A protein surface that mixes charged and nonpolar groups poses a double problem for a binder. Its carboxylates are costly to strip of water unless they find new partners, while its nonpolar side chains offer little to a partner of the wrong shape. The head-tail adaptor protein of an unclassified Brevundimonas presents such a surface, and the binder considered here is a nanobody.

The target sequence is: MPGAGELRNRVRFDQRGEDDNGDPLGDWEPGKTVWTQVKWLRGSEAAVSQRLEGKQPVALVIRTSAAARLIGPGFRAVAISGRDVVAGTEFNITAVSPAKEAGFIDILAVAGQAAG

The starting nanobody is: QVQLVESGGGLVQAGGSLRLSCAASGRTSSIRVTGWFRQAPGKEREIVGAIYLLSESTYYADSVRGRVTISRDYAQNTVYLQMNSLKPEDTAVYYCAAARRYRKDPFTSPSDYDYWGQGTQVTVSS

Computed backbone of the complex, before any changes:
Amino acid sequence: MPGAGELRNRVRFDQRGEDDNGDPLGDWEPGKTVWTQVKWLRGSEAAVSQRLEGKQPVALVIRTSAAARLIGPGFRAVAISGRDVVAGTEFNITAVSPAKEAGFIDILAVAGQAAG
Amino acid sequence: QVQLVESGGGLVQAGGSLRLSCAASGRTSSIRVTGWFRQAPGKEREIVGAIYLLSESTYYADSVRGRVTISRDYAQNTVYLQMNSLKPEDTAVYYCAAARRYRKDPFTSPSDYDYWGQGTQVTVSS
Repeated sequence: MPGAGELRNRVRFDQRGEDDNGDPLGDWEPGKTVWTQVKWLRGSEAAVSQRLEGKQPVALVIRTSAAARLIGPGFRAVAISGRDVVAGTEFNITAVSPAKEAGFIDILAVAGQAAG
Repeated sequence: QVQLVESGGGLVQAGGSLRLSCAASGRTSSIRVTGWFRQAPGKEREIVGAIYLLSESTYYADSVRGRVTISRDYAQNTVYLQMNSLKPEDTAVYYCAAARRYRKDPFTSPSDYDYWGQGTQVTVSS
């Protein structure tokens, strides 16, 4: 059970293959859909600037696992359902860091219209 | 860039079970799909099943459905083929193969795969 019920959104983390030059190869592979805490980042000057550019910064908090620790460059996140997201919203991942609580990771991302 | 090594083959009695392993090394993060194929003498190489490594979704050929299971181990970069209720017609050289790209339709043709192992013999005696 997520702590205090905060992992209440379903988010899917997709990956795309890369050719020998590191360019995208093939379609987005749909990954596992996991319970995710979605923390919309507000009140910082950087967060306000991103919203003015039509981007919304977020932190996606998920339980760590061997699979979760692979998330990084080459991944995207897609909202599936939940109280804190609009289904279909895509998140461009910018960083991954250890979460405040042990057993979780923070995935820093920006919500916005993805090209593909 | 990717090397695949099968192991776990051998002689087994009909009705028995066997687990094959496909260990990957090299640029293993580039692998999206791992497939198992088999080839009996005088026959063409045929799909047994495949696993999409990110989602762990699986596909199984009709000839083996219900008797085999494909799984993966992230820590060892290994994919397994568990075979149960083995029959003499399962006798073949079994190969694992890996592909760098994803597509929605199952990767059932040998030409869909970029890397191949050397094969491991499975012999099922009556």

All structures and binding outcomes described here are computed predictions, not measurements. Residues are numbered sequentially along each chain, without an antibody numbering scheme.

All three binding loops reach the target at the outset. Arg32 in CDR1 pairs with target Glu29, Leu54 in CDR2 rests against target Phe75, and CDR3 meets target Asp20, Leu25 and Asp27 through Pro30. Framework Tyr74 also touches target Leu70. Each trial is compared with the parent sequence, meaning the best design so far.

Trial 1 makes Y102F+R103Q in CDR3. Binder Tyr102 lies along target Asp27, Trp28, Glu29 and Pro30, sharing a backbone-to-backbone hydrogen bond with Asp27, which binder Arg103 only grazes. The pair is predicted to be neutral and is not kept. Phe102 preserves the tyrosine's contacts and Gln103 stays marginal, suggesting that the hydroxyl is dispensable in this setting.

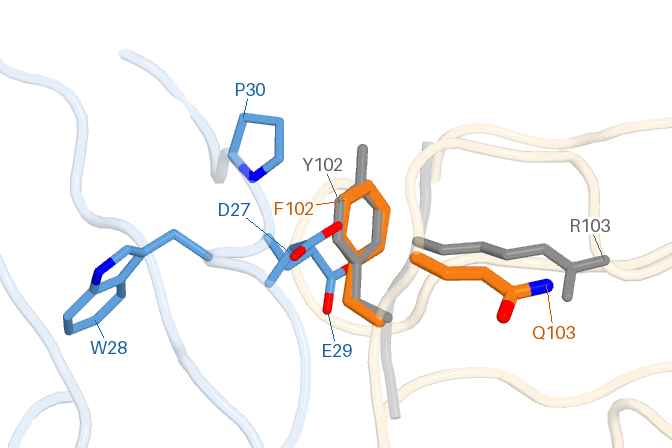
Y102F+R103Q is shown beside target Asp27 through Pro30, with old side chains gray, new ones orange and target residues blue. Here and below, any dashes link polar atoms that lie close in one sampled model; the text counts only contacts that most of the models share.

Trial 2 makes R103Q alone, removing a positive charge at the fringe of target Asp27. The predicted effect is negligible, so the parent sequence stands. Gln103 makes the same faint contact. Elsewhere, hydrogen bonds to target Gln15 and Glu29 disappear, as does the salt bridge from binder Glu56 to target Lys32, so these may contribute little.

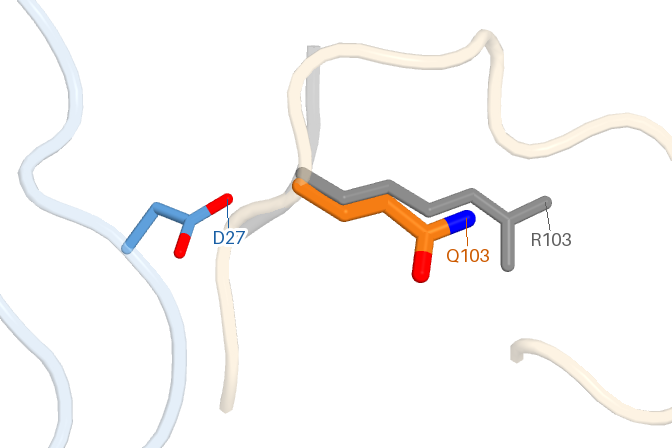
R103Q is shown with target Asp27.

Trial 3 combines R32A+L54F. Besides its salt bridge, binder Arg32 hydrogen bonds to target Gln15 and covers Gly17. Binder Leu54 touches target Asp14, Gln15, Glu29, Gly31 and Phe75, with a backbone hydrogen bond to Glu29. The combination is predicted to be deleterious, and the nanobody can no longer be placed reliably. Alanine cannot supply arginine's polar contacts, but either mutation could be responsible.

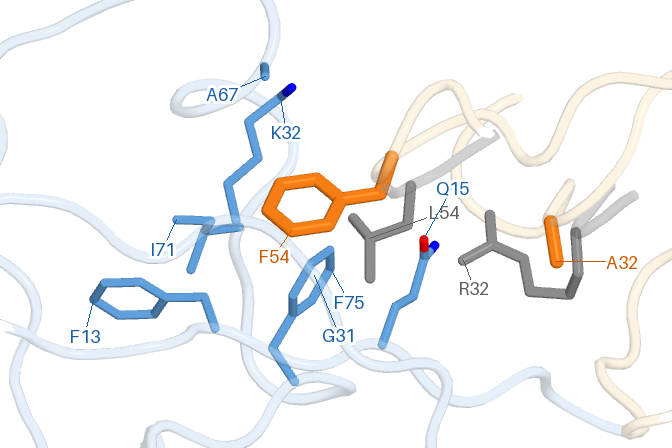
R32A+L54F is shown among target residues including Phe13, Gln15, Ile71 and Phe75.

Trial 4, Y102L, puts a branched aliphatic group in place of the ring lying along target Asp27 through Pro30. The predicted effect is negative. No dependable binding geometry emerges, although the earlier tolerance of phenylalanine suggests that this stretch prefers a flat aromatic face.

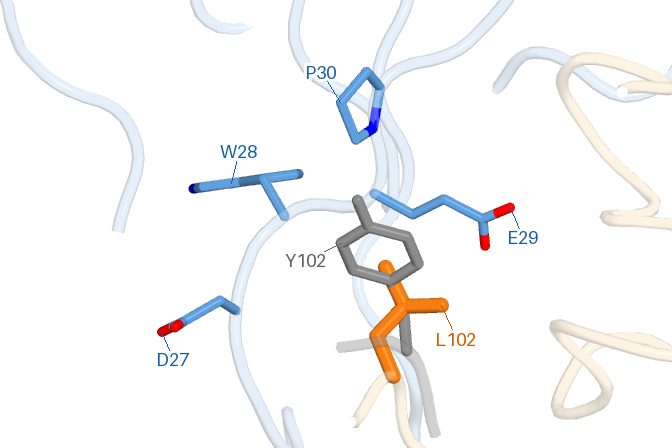
Y102L is shown with target Asp27, Trp28, Glu29 and Pro30.

Trial 5, Y102P, replaces the same tyrosine, whose backbone pairs with that of target Asp27. This mutation is predicted to destabilize the complex, and the new contacts are uncertain. Proline lacks both an aromatic ring and an amide hydrogen, so it may disturb packing and backbone pairing together.

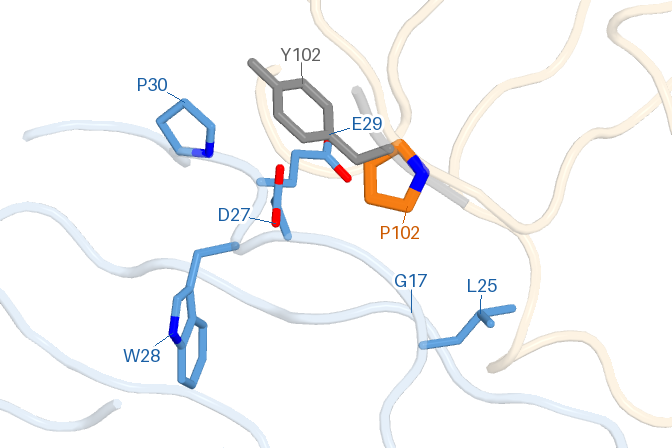
Y102P is shown near target Gly17, Leu25 and Asp27 through Pro30.

Trial 6 makes S55Y in CDR2, where the serine brushes target Glu29, Pro30 and Lys32. The change is predicted to be deleterious. With no trustworthy structure to inspect, one can only infer that a large ring may crowd a place where serine fits.

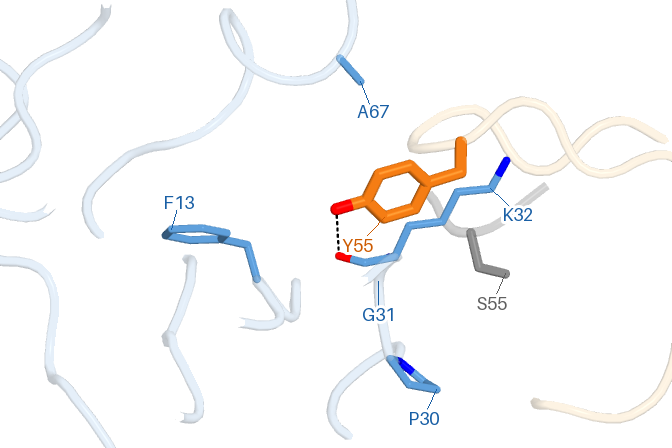
S55Y is shown with target Phe13, Pro30, Gly31, Lys32 and Ala67.

Trial 7, R32Y, exchanges the arginine that contacts target Gln15, Gly17 and Glu29. Its predicted effect is negative, leaving the binding mode unresolved. Tyrosine can hydrogen bond but has neither arginine's charge nor its flexible reach, deficits that it shares with alanine and that plausibly explain the result.

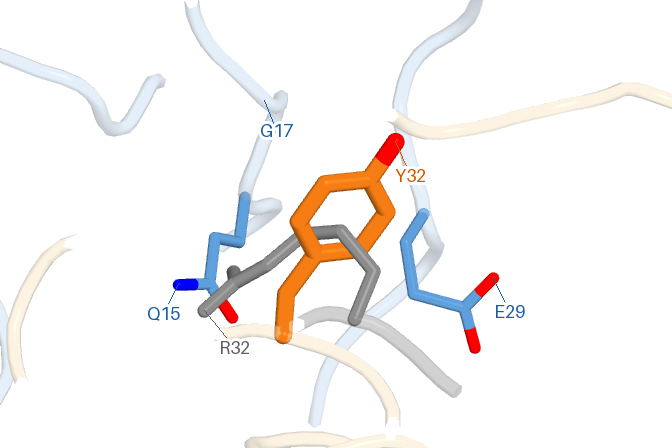
R32Y is shown beside target Gln15, Gly17 and Glu29.

Trial 8 introduces Y52N at a CDR2 tyrosine that only skims target Glu29. Asparagine is predicted to destabilize the complex and yields no reliable placement. So faint an original contact does not explain the loss. The starting nanobody remains the parent sequence.

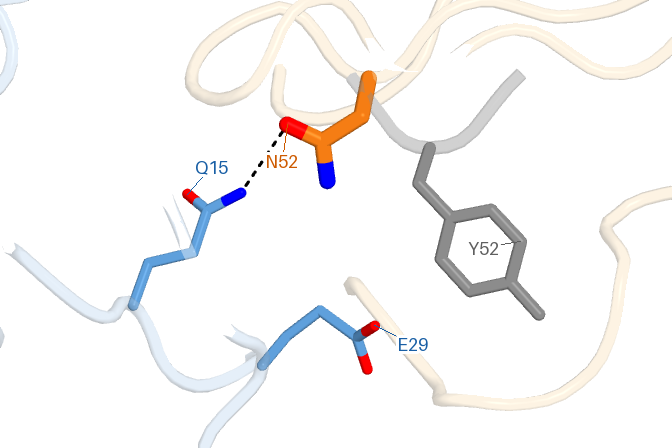
Y52N is shown with target Gln15 and Glu29.

Trial 9 pairs L54I+R100H, altering the leucine that rests against target Gly31 and Phe75 and the arginine that forms a salt bridge with target Asp20. Together they are predicted to be deleterious, and the interface becomes uncertain. Isoleucine branches closer to the backbone, while histidine is shorter than arginine and mostly uncharged; either difference could matter.

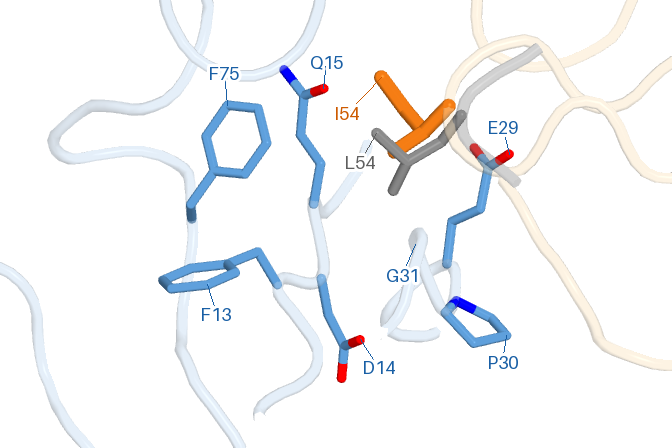
L54I is shown among target residues including Asp14, Gln15, Glu29, Gly31 and Phe75.

Trial 10 pairs Y52K+D105E. Binder Tyr52 lies at the edge of target Glu29, and binder Asp105 has no persistent contact with the target. The predicted effect is positive, and both mutations enter the parent sequence. Lys52 still only skims Glu29 and Glu105 finds no steady partner, but binder Ser55 gains a backbone hydrogen bond to Glu29. A long cationic side chain may suit the nearby carboxylate as asparagine cannot, although this trial does not separate the two mutations.

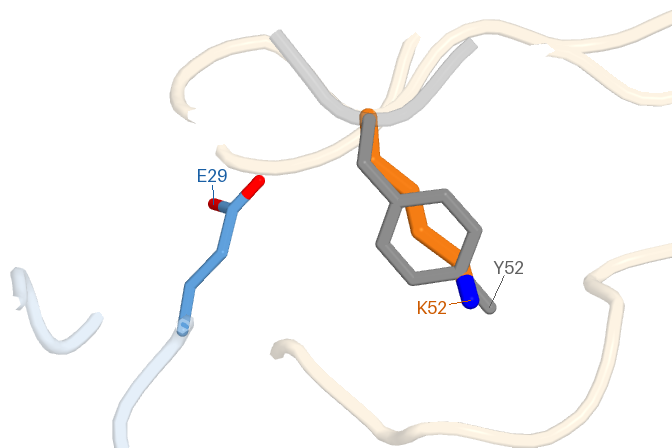
Y52K is shown with target Glu29.

Trial 11 makes L53I+R100Y. Binder Leu53 scarcely reaches target Glu29, whereas Arg100 pairs with target Asp20 and leans on Leu25. The mutations are predicted to destabilize the complex and are discarded. Ile53 remains peripheral, and Tyr100 merely brushes target Gly17, Glu18, Asp20 and Leu25. The lost salt bridge is a plausible cause, even though binder Arg27 now pairs with Asp20, but an effect of Ile53 cannot be excluded.

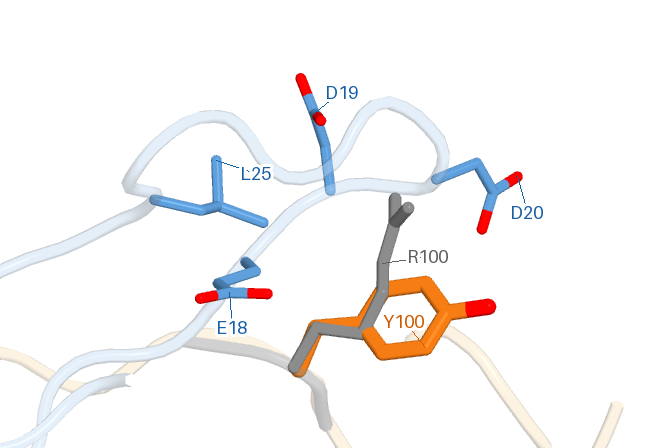
R100Y is shown near target Glu18, Asp19, Asp20 and Leu25.

Trial 12, L54W, replaces the leucine that touches target Asp14, Gln15, Glu29, Gly31 and Phe75. It is predicted to be beneficial and is carried forward. Trp54 keeps those contacts, extends to target Phe13, Ala67, Leu70 and Ile71, and hydrogen bonds to the Phe13 backbone. The indole appears to fill a nonpolar recess between the strands and the helical segment that leucine only partly occupies, while its ring NH can satisfy a backbone carbonyl.

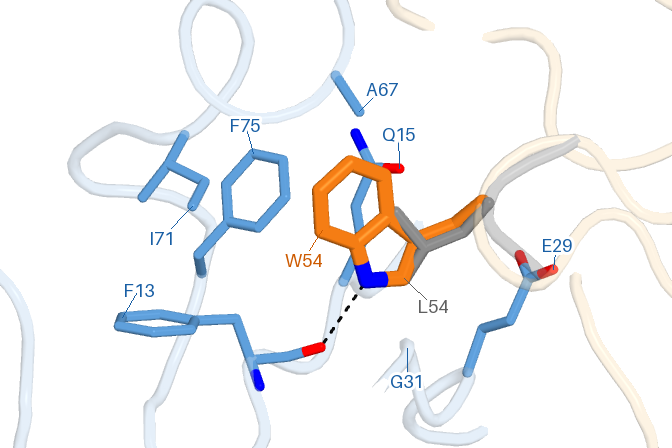
L54W is shown among target residues including Phe13, Ala67, Ile71 and Phe75.

Trial 13 combines S30Q+R100E. Binder Ser30 lightly touches target Glu18, and Arg100 holds its salt bridge to target Asp20. Here the predicted effect is negative, and neither mutation is kept. Both new residues lack steady target contacts, and the nanobody shifts: its Arg32 leaves target Gln15 and Gly17, its Arg101 leaves Leu25, and its Tyr102 gains backbone pairing with Glu18. Repulsion between Glu100 and the acidic stretch around target Asp20 is a likely contributor, though S30Q may share responsibility.

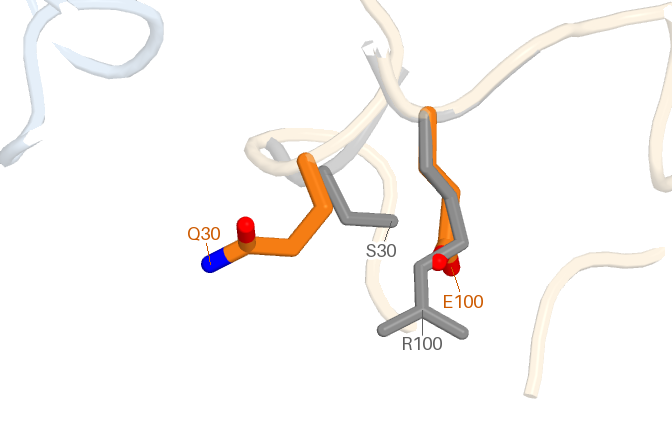
S30Q+R100E is shown with the old binder superimposed on the new pose, with no target residue near enough to draw.

Trial 14 applies R103Q to the current parent sequence, in which Arg103 still only grazes target Asp27. The mutation is predicted to stabilize the complex and is retained. Gln103 remains marginal, but its neighbor Lys104 gains a backbone hydrogen bond to Asp27, suggesting an indirect effect on the shape of CDR3. Since the same mutation is neutral in trial 2, its value seems to depend on the surrounding sequence.

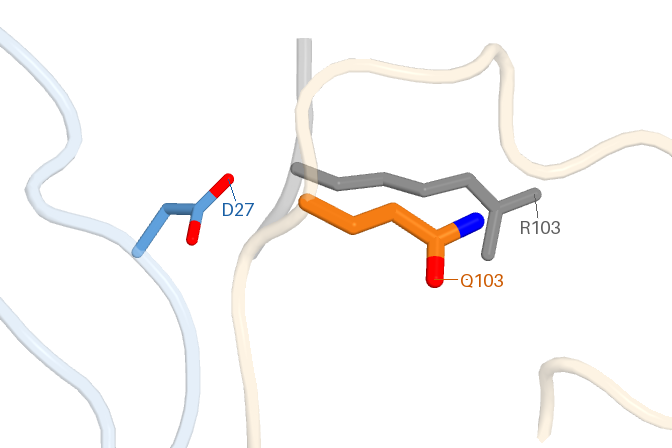
R103Q is shown next to target Asp27.

Trial 15 makes W54R+K104H. Binder Trp54 spans the recess from target Phe13 to Ile71, while Lys104 holds target Asp27 by a salt bridge and a backbone hydrogen bond. The pair is predicted to be strongly deleterious and is dropped. Arg54 keeps the hydrogen bond to Phe13 but loses target Ala67, Leu70 and Ile71, and His104 makes no lasting contact. A salt bridge that binder Lys52 forms with target Glu29 in the parent sequence also disappears, and new hydrogen bonds from binder Arg27 and Arg32 do not compensate. Poorer nonpolar packing and the release of Asp27 may both contribute.

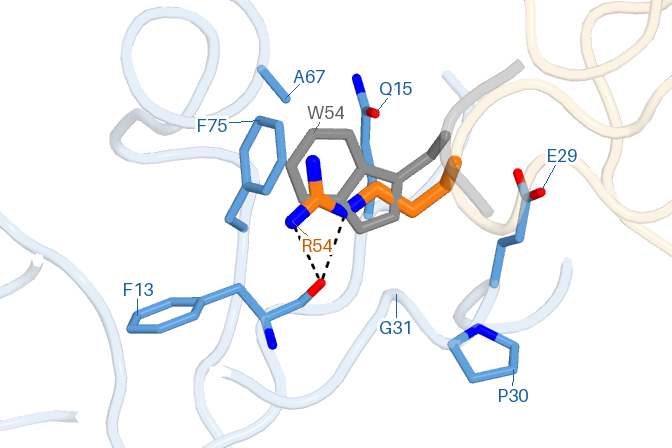
W54R is shown among target residues including Phe13, Gln15, Glu29 and Phe75.

Trial 16, W54L, returns leucine to the position where tryptophan contacts target Phe13, Phe75 and the helical segment. The predicted effect is strongly negative, so tryptophan stays. Leu54 resumes its original contacts, giving up target Phe13, Ala67, Leu70 and Ile71. Binder Arg32 moves from target Arg16 to bond with Gln15 and Glu29, and binder Arg27 pairs with target Glu18. This single mutation isolates the value of tryptophan and suggests that added surface salt bridges cannot replace a well-filled recess.

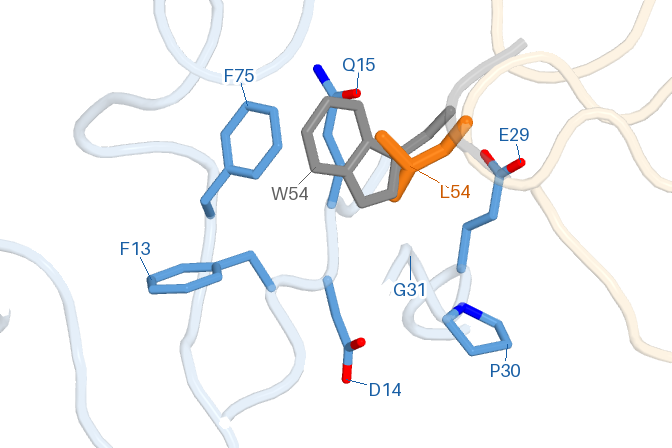
W54L is shown among target residues including Phe13, Asp14, Gly31 and Phe75.

The best design overall is that of trial 14, carrying Y52K+L54W+R103Q+D105E. It is predicted to be a far better binder than the starting nanobody, and its interface is modelled with confidence.

Its sequence is: QVQLVESGGGLVQAGGSLRLSCAASGRTSSIRVTGWFRQAPGKEREIVGAIKLWSESTYYADSVRGRVTISRDYAQNTVYLQMNSLKPEDTAVYYCAAARRYQKEPFTSPSDYDYWGQGTQVTVSS

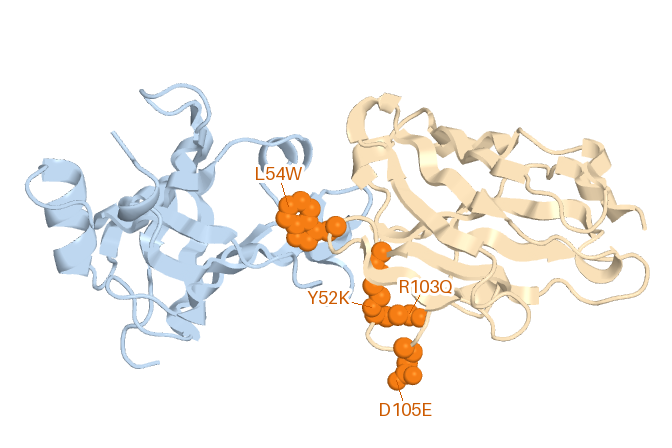
The whole final complex is shown with the target pale blue, the binder pale orange and the side chains that differ from the start as orange spheres.

For this target, the predictions favor a large nonpolar anchor surrounded by partners for the acidic surface. The clearest preference is tryptophan at binder position 54, reaching target Ala67, Leu70, Ile71 and Phe75 while hydrogen bonding to the Phe13 backbone, with binder Tyr74 against the same helical segment. They also favor an aromatic ring at binder position 102, whose backbone pairs with target Asp27, and a small polar residue at 55, beside target Glu29.

Long cationic side chains complete the modelled interface. Binder Arg32 lies along target Gln15 through Gly17 and Arg101 rests on target Leu25, while Lys52, Arg100 and Lys104 pair with target Glu29, Asp20 and Asp27, respectively, although support for these pairings comes from combined mutations. Charge is not favored everywhere, since glutamine serves at least as well as arginine at the peripheral position 103. The predictions argue against a smaller or charged residue in place of Trp54, leucine or proline at 102, tyrosine at 32 or 55, asparagine at 52 and, more tentatively, removing or reversing the positive charges that face target Asp20 and Asp27.